# Designing an antibody against a SpoIIAA-like protein

The surface covered by this antibody Fv lay near the start of a SpoIIAA-like protein from Pontibacter, spanning its first strands, a neighbouring loop and the end of a helix. The structures and binding effects described here, however plausible, were only computed, never measured.

Target: MILLQNSILRLEYNPATDILQVRYPDLQRYHLSEIRHSLQIMVETIRNYDVRKLMLDARTTSIEIEEEENRQLTLELAGMLSKTRLTKVARVQPSDPEKESRAQRNIEAARKAGILNYEVGTFTTPEEALIWLKA

Starting Fv: VH: EVQLLESGGGLVQPGGSLRLSCAASGISSSSPIPIYWVRQAPGKGLEWIGSILGNPQGTTYYADSAKGRFTISRDNSKNTLYLQMNSLRAEDTAVYYCARGRPRRGLFLALWGQGTLVTVSS VL: DIQMTQSPSSLSASVGDRVTITCQASESVSSYVLAWYQQKPGKAPKLLIYRASSLASGVPSRFSGSGSGTDFTLTISSLQPEDFATYYCQQFNFDESPSVTFGGGTKVEIK

Numbering runs sequentially along each chain, and residues without a heavy-chain or light-chain label belong to the target. Initially, the heavy chain met Met1 and the Arg47–Tyr49 stretch, while the light chain covered Pro15–Asp18.

## 1. Heavy-chain Ser30

Tyrosine in place of heavy-chain Ser30 strengthened predicted binding. In CDR-H1, serine had grazed Glu44, whereas tyrosine brushed Ile41. A larger ring may suit that hydrophobic neighbour, but so faint a contact explained little. This mutant became the current lead.

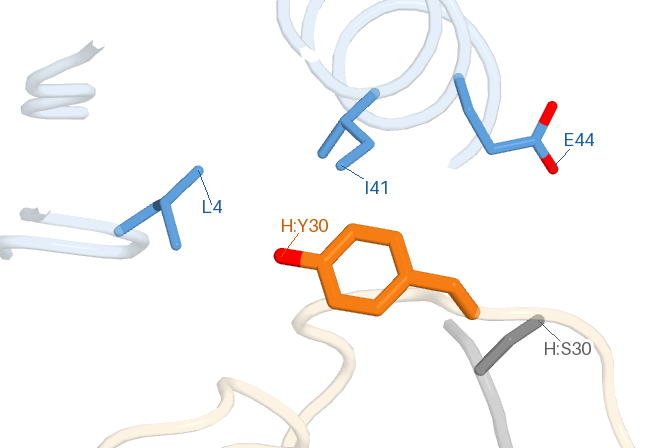
Tyrosine in place of heavy-chain Ser30 near Leu4, Ile41 and Glu44, with the old side chain gray, the new orange and target residues blue. In every panel, a dashed line is a polar contact in that particular model; the text follows the consensus of the predictions, so the two can differ.

## 2. Heavy-chain Pro103

With arginine in place of heavy-chain Pro103, the binder was predicted to grip the target far worse. This CDR-H3 proline had only skimmed Asn48, and the mutant could not be placed reliably, so contacts offered no explanation. Proline stayed.

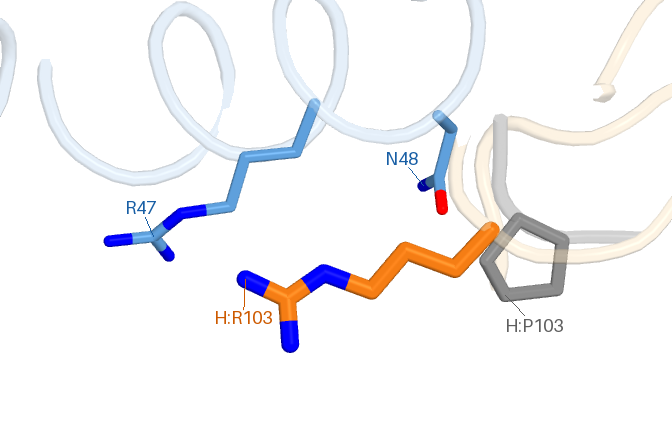
Arginine in place of heavy-chain Pro103, with Arg47 and Asn48.

## 3. Light-chain Phe94

What isoleucine in place of light-chain Phe94 did to predicted binding was reduce it. The CDR-L3 ring had rested against Met1 and Pro15; isoleucine met Asn14 and Pro15 instead. Losing the favourable aromatic pairing with methionine probably mattered, and phenylalanine was retained.

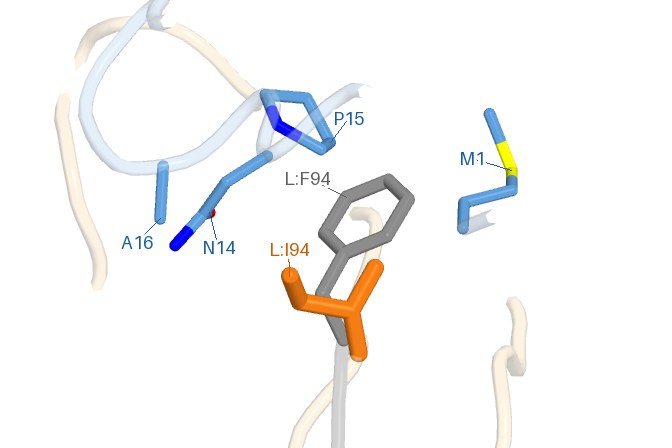
Isoleucine in place of light-chain Phe94, with Met1, Asn14 and Pro15.

## 4. Heavy-chain Arg104 and light-chain Phe94

With glycine in place of heavy-chain Arg104 and leucine in place of light-chain Phe94, the modelled binder held the target far less firmly. The arginine's backbone had hydrogen-bonded to those of Arg47 and Asn48, and the phenylalanine had covered Met1 and Pro15. No dependable pose emerged, and blame could not be divided. Both edits were dropped.

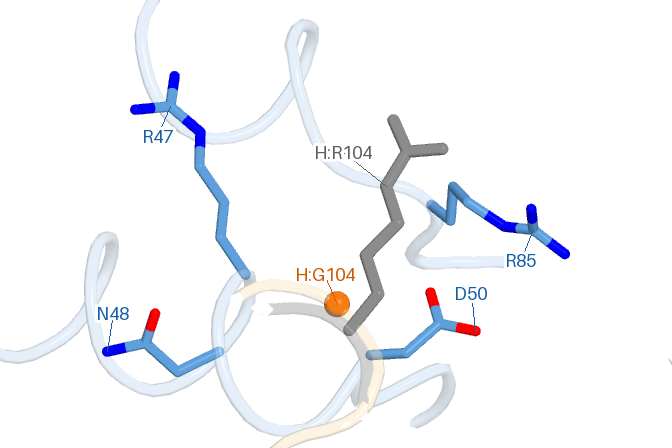
Glycine in place of heavy-chain Arg104, with Arg47, Asn48, Asp50 and Arg85.

## 5. Heavy-chain Pro56

The form with valine in place of heavy-chain Pro56 was expected to grip less tightly. Proline, in CDR-H2, had leaned on Leu4, while valine found no lasting partner. Giving up a contact with nothing in return may have been the cost. The current lead stood.

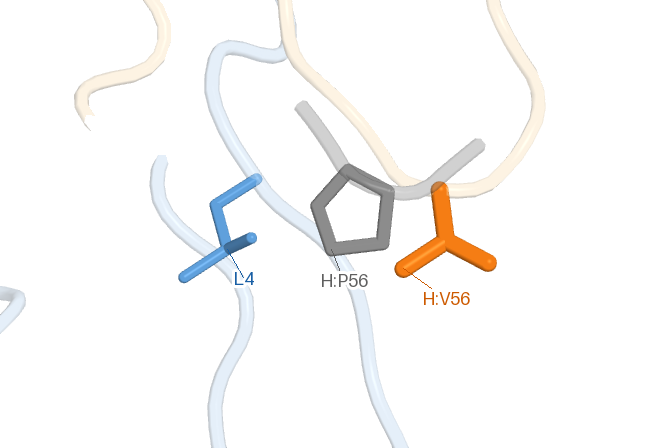
Valine in place of heavy-chain Pro56, beside Leu4.

## 6. Heavy-chain Ser31 and light-chain Val33

Proline in place of heavy-chain Ser31, with methionine in place of light-chain Val33, greatly weakened predicted binding. Serine had grazed Asn48, and valine, in CDR-L1, had sat against Pro15. The mutant's position was uncertain. Proline might have distorted its loop, or the longer methionine crowded Pro15; neither was kept.

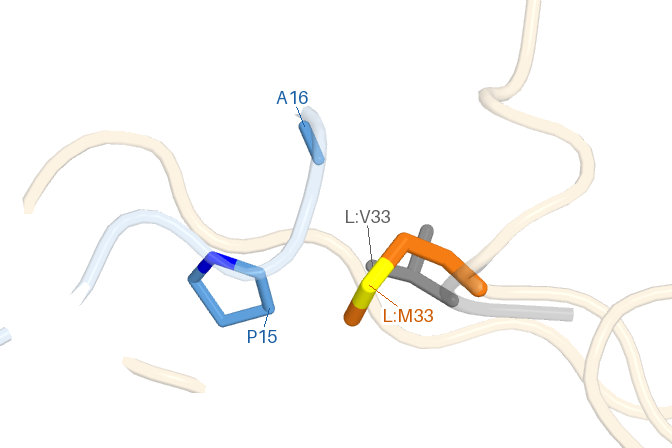
Methionine in place of light-chain Val33, with Pro15 and Ala16.

## 7. Heavy-chain Pro103 and Gly106

With asparagine in place of heavy-chain Pro103 and phenylalanine in place of heavy-chain Gly106, the binder was predicted to grip far worse. Proline had made little contact, but glycine had bonded backbone to backbone with Asn48. So close an approach may leave no room for a ring, though without a reliable pose or separate edits this remained conjecture. Both were discarded.

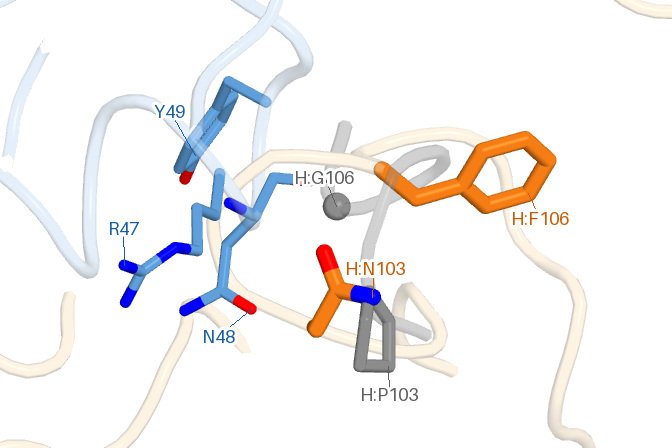
Asparagine and phenylalanine in place of heavy-chain Pro103 and Gly106, laid onto the earlier pose beside Arg47, Asn48 and Tyr49.

## 8. Heavy-chain Ser31 and Pro34

Isoleucine in place of heavy-chain Ser31, with leucine in place of heavy-chain Pro34, improved predicted binding. Where serine had skimmed Asn48, isoleucine nestled against Glu44 and Asn48, plausibly covering more of the helix. Leucine only brushed Met1 and Tyr49, although proline had pressed on Tyr49.

Elsewhere, heavy-chain Tyr61 and Leu107 reached Met1, and the latter also met Tyr13. Heavy-chain Ile33 left Asn48, and light-chain Phe94 left Pro15. The gain could not be assigned to either edit, and both entered the current lead.

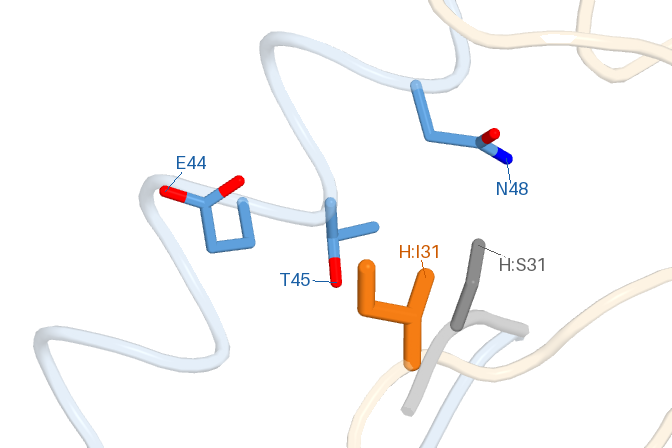
Isoleucine in place of heavy-chain Ser31, with Glu44, Thr45 and Asn48.

## 9. Heavy-chain Arg104 and Leu107, light-chain Phe92

With lysine in place of heavy-chain Arg104, and valine in place of both heavy-chain Leu107 and light-chain Phe92, the modelled binder held about as firmly. Lysine preserved the backbone bonds and Asp50 contact, without arginine's close approach to the positive Arg85. Heavy-chain Val107 kept Pro15 and Tyr49 but lost Met1 and Tyr13, and light-chain Val92 lost Pro15.

New packing may have compensated: heavy-chain Leu34 on Met1, light-chain Val33 on Ala16 and light-chain Arg51 on Asp50. The current lead was unchanged.

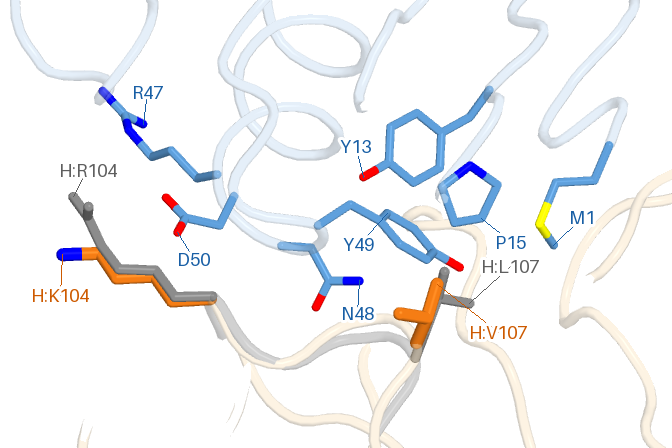
Lysine and valine in place of heavy-chain Arg104 and Leu107, with Pro15, Arg47, Asn48 and Tyr49.

## 10. Heavy-chain Pro56

The form with glutamate in place of heavy-chain Pro56 was expected to grip about as tightly. It traded Leu4 for glancing contacts with the polar Gln5 and Asn6, while light-chain Arg51 settled against Asp50. Touching Leu4 was thus apparently dispensable, but proline stayed.

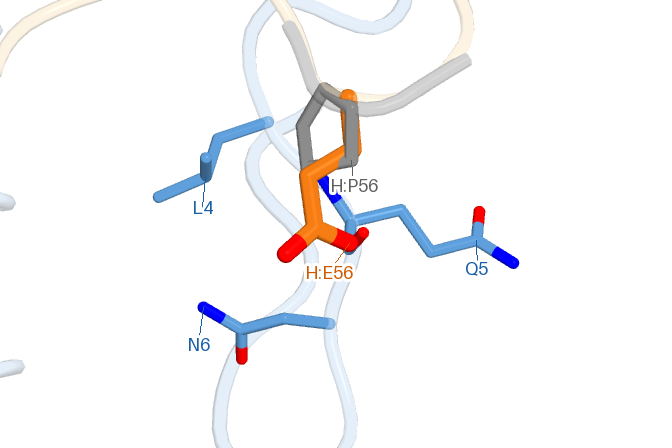
Glutamate in place of heavy-chain Pro56, with Leu4, Gln5 and Asn6.

## 11. Heavy-chain Leu34 and Arg104, light-chain Tyr32

Glutamate in place of heavy-chain Leu34, glycine in place of heavy-chain Arg104 and asparagine in place of light-chain Tyr32 together sharply weakened predicted binding. Glutamate hydrogen-bonded to and lay against Tyr49, which leucine had only brushed. Glycine kept the backbone bond to Arg47 but lost Asn48 and Asp50. Asparagine exchanged tyrosine's packing against Thr17 and Asp18 for a bond to Ala16's backbone.

Heavy-chain Ile31 also left Asn48, and heavy-chain Pro32 left Leu3 and Thr45. The new hydrogen bonds seemingly could not repay the lost packing, and no edit was kept.

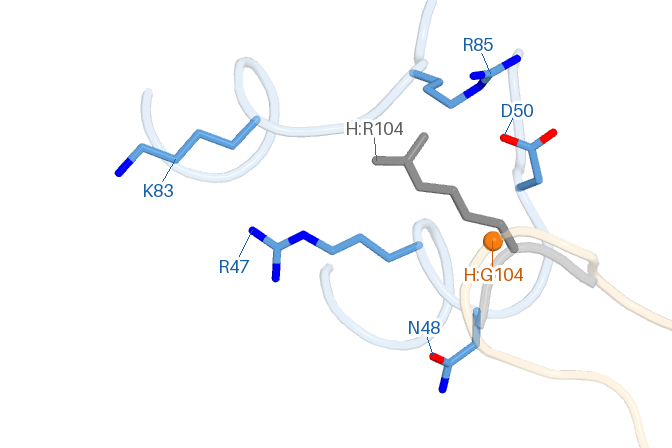
Glycine in place of heavy-chain Arg104, with Arg47, Asn48 and Asp50.

## 12. Heavy-chain Ile33, Pro103 and Gly106

With tryptophan in place of heavy-chain Ile33, threonine in place of heavy-chain Pro103 and methionine in place of heavy-chain Gly106, the predicted grip was far worse. Isoleucine had grazed Tyr49, proline had skimmed Arg47 and Asn48, and glycine had bonded to Asn48's backbone. No trustworthy pose resulted. Added bulk was a plausible cause, and the mutant was set aside.

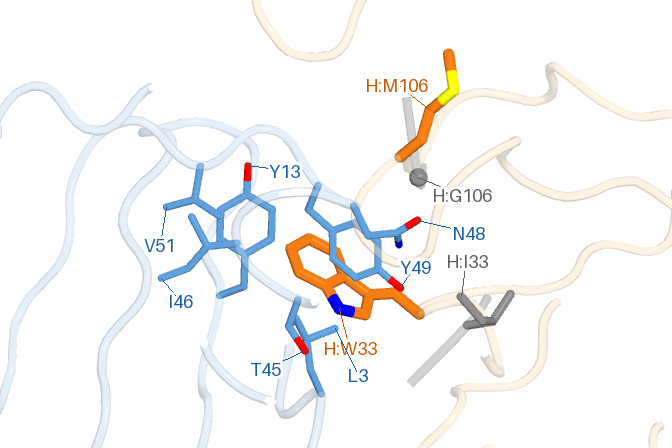
Tryptophan and methionine in place of heavy-chain Ile33 and Gly106, laid onto the earlier pose near Thr45, Asn48 and Tyr49.

## 13. Heavy-chain Arg104

What tyrosine in place of heavy-chain Arg104 did to predicted binding was essentially nothing. It retained the backbone bonds and Asp50 contact, removed the like-charge pairing with Arg85, and lay against Arg47 and Arg85. This suggested that the backbone mattered more here than the side chain. Arginine remained.

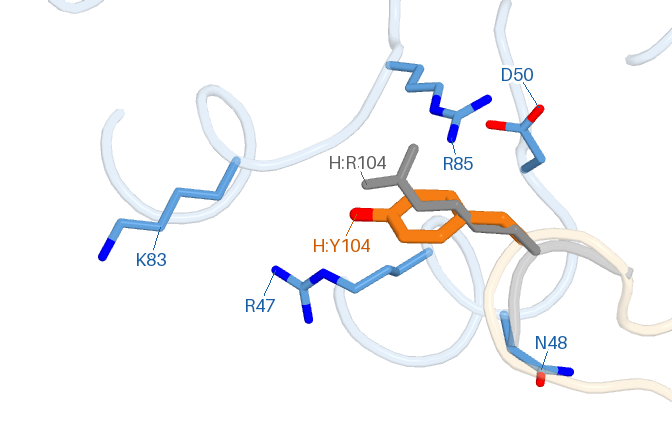
Tyrosine in place of heavy-chain Arg104, with Arg47, Asp50 and Arg85.

## 14. Heavy-chain Pro103 and Arg104, light-chain Phe92

With arginine in place of heavy-chain Pro103, glycine in place of heavy-chain Arg104 and leucine in place of light-chain Phe92, the modelled binder held more firmly. Arginine lay against Arg47 despite their like charges, where proline had only skimmed it. Glycine kept the backbone bonds to Arg47 and Asn48, shedding the Asp50 contact and the charge near Arg85. Leucine still covered Pro15, and heavy-chain Leu34 took up packing on Met1 as heavy-chain Leu107 lost it.

Both heavy-chain edits had appeared separately in much poorer mutants. Together, they may have shifted a positive charge along the loop without adding another, although the light-chain edit could also have contributed. All were kept.

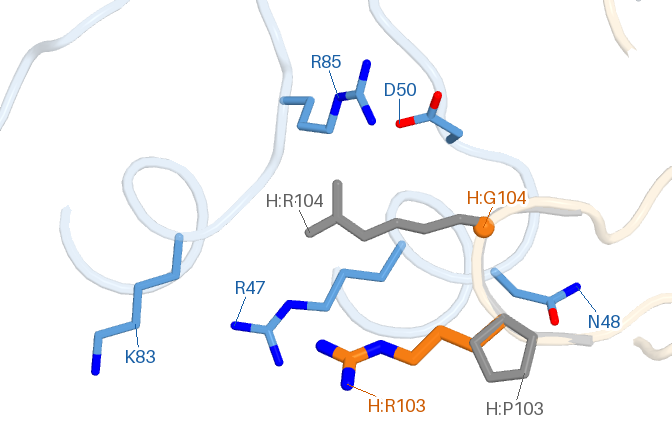
Arginine and glycine in place of heavy-chain Pro103 and Arg104, with Arg47, Asn48 and Arg85.

## What the predictions favored

Mutant 14 was the best overall, with a confidently modelled interface and far better predicted binding than the start. It carried heavy-chain Tyr30, Ile31, Leu34, Arg103 and Gly104, and light-chain Leu92.

Final Fv: VH: EVQLLESGGGLVQPGGSLRLSCAASGISSYIPILIYWVRQAPGKGLEWIGSILGNPQGTTYYADSAKGRFTISRDNSKNTLYLQMNSLRAEDTAVYYCARGRRGRGLFLALWGQGTLVTVSS VL: DIQMTQSPSSLSASVGDRVTITCQASESVSSYVLAWYQQKPGKAPKLLIYRASSLASGVPSRFSGSGSGTDFTLTISSLQPEDFATYYCQQLNFDESPSVTFGGGTKVEIK

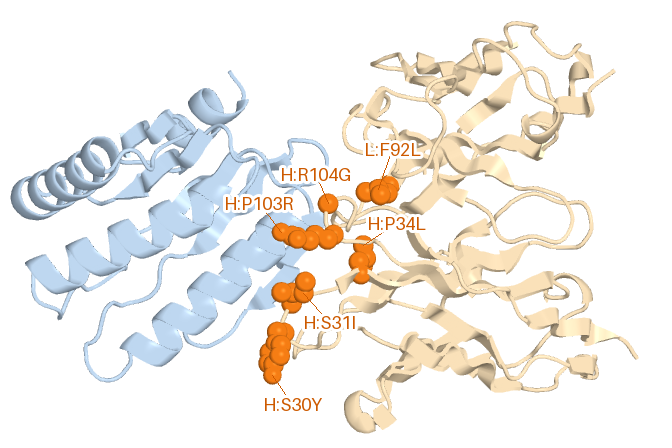
The final complex, with the target pale blue, the binder pale orange and side chains that differ from the start as orange spheres.

The predictions favored backbone pairing between heavy-chain residues 104–106 and Arg47–Asn48, with glycine at heavy-chain 106 and a context-dependent choice at 104. Around this, they favored nonpolar packing: heavy-chain Ile31 and Pro32 along the helix, heavy-chain Leu107 on Tyr13, Pro15 and Tyr49, and heavy-chain Leu34 and light-chain Phe94 on Met1. Light-chain Val33 and Leu92 covered Pro15, and light-chain Tyr32 covered Thr17 and Asp18. Light-chain Arg51, never varied, supplied a salt bridge to Asp18.

The predictions disfavored isoleucine at light-chain 94, valine at heavy-chain 56 and arginine at heavy-chain 103 as a lone edit. Less certainly, since the edits came in groups, they argued against bulk at heavy-chain 106 and against trading packed side chains for polar ones.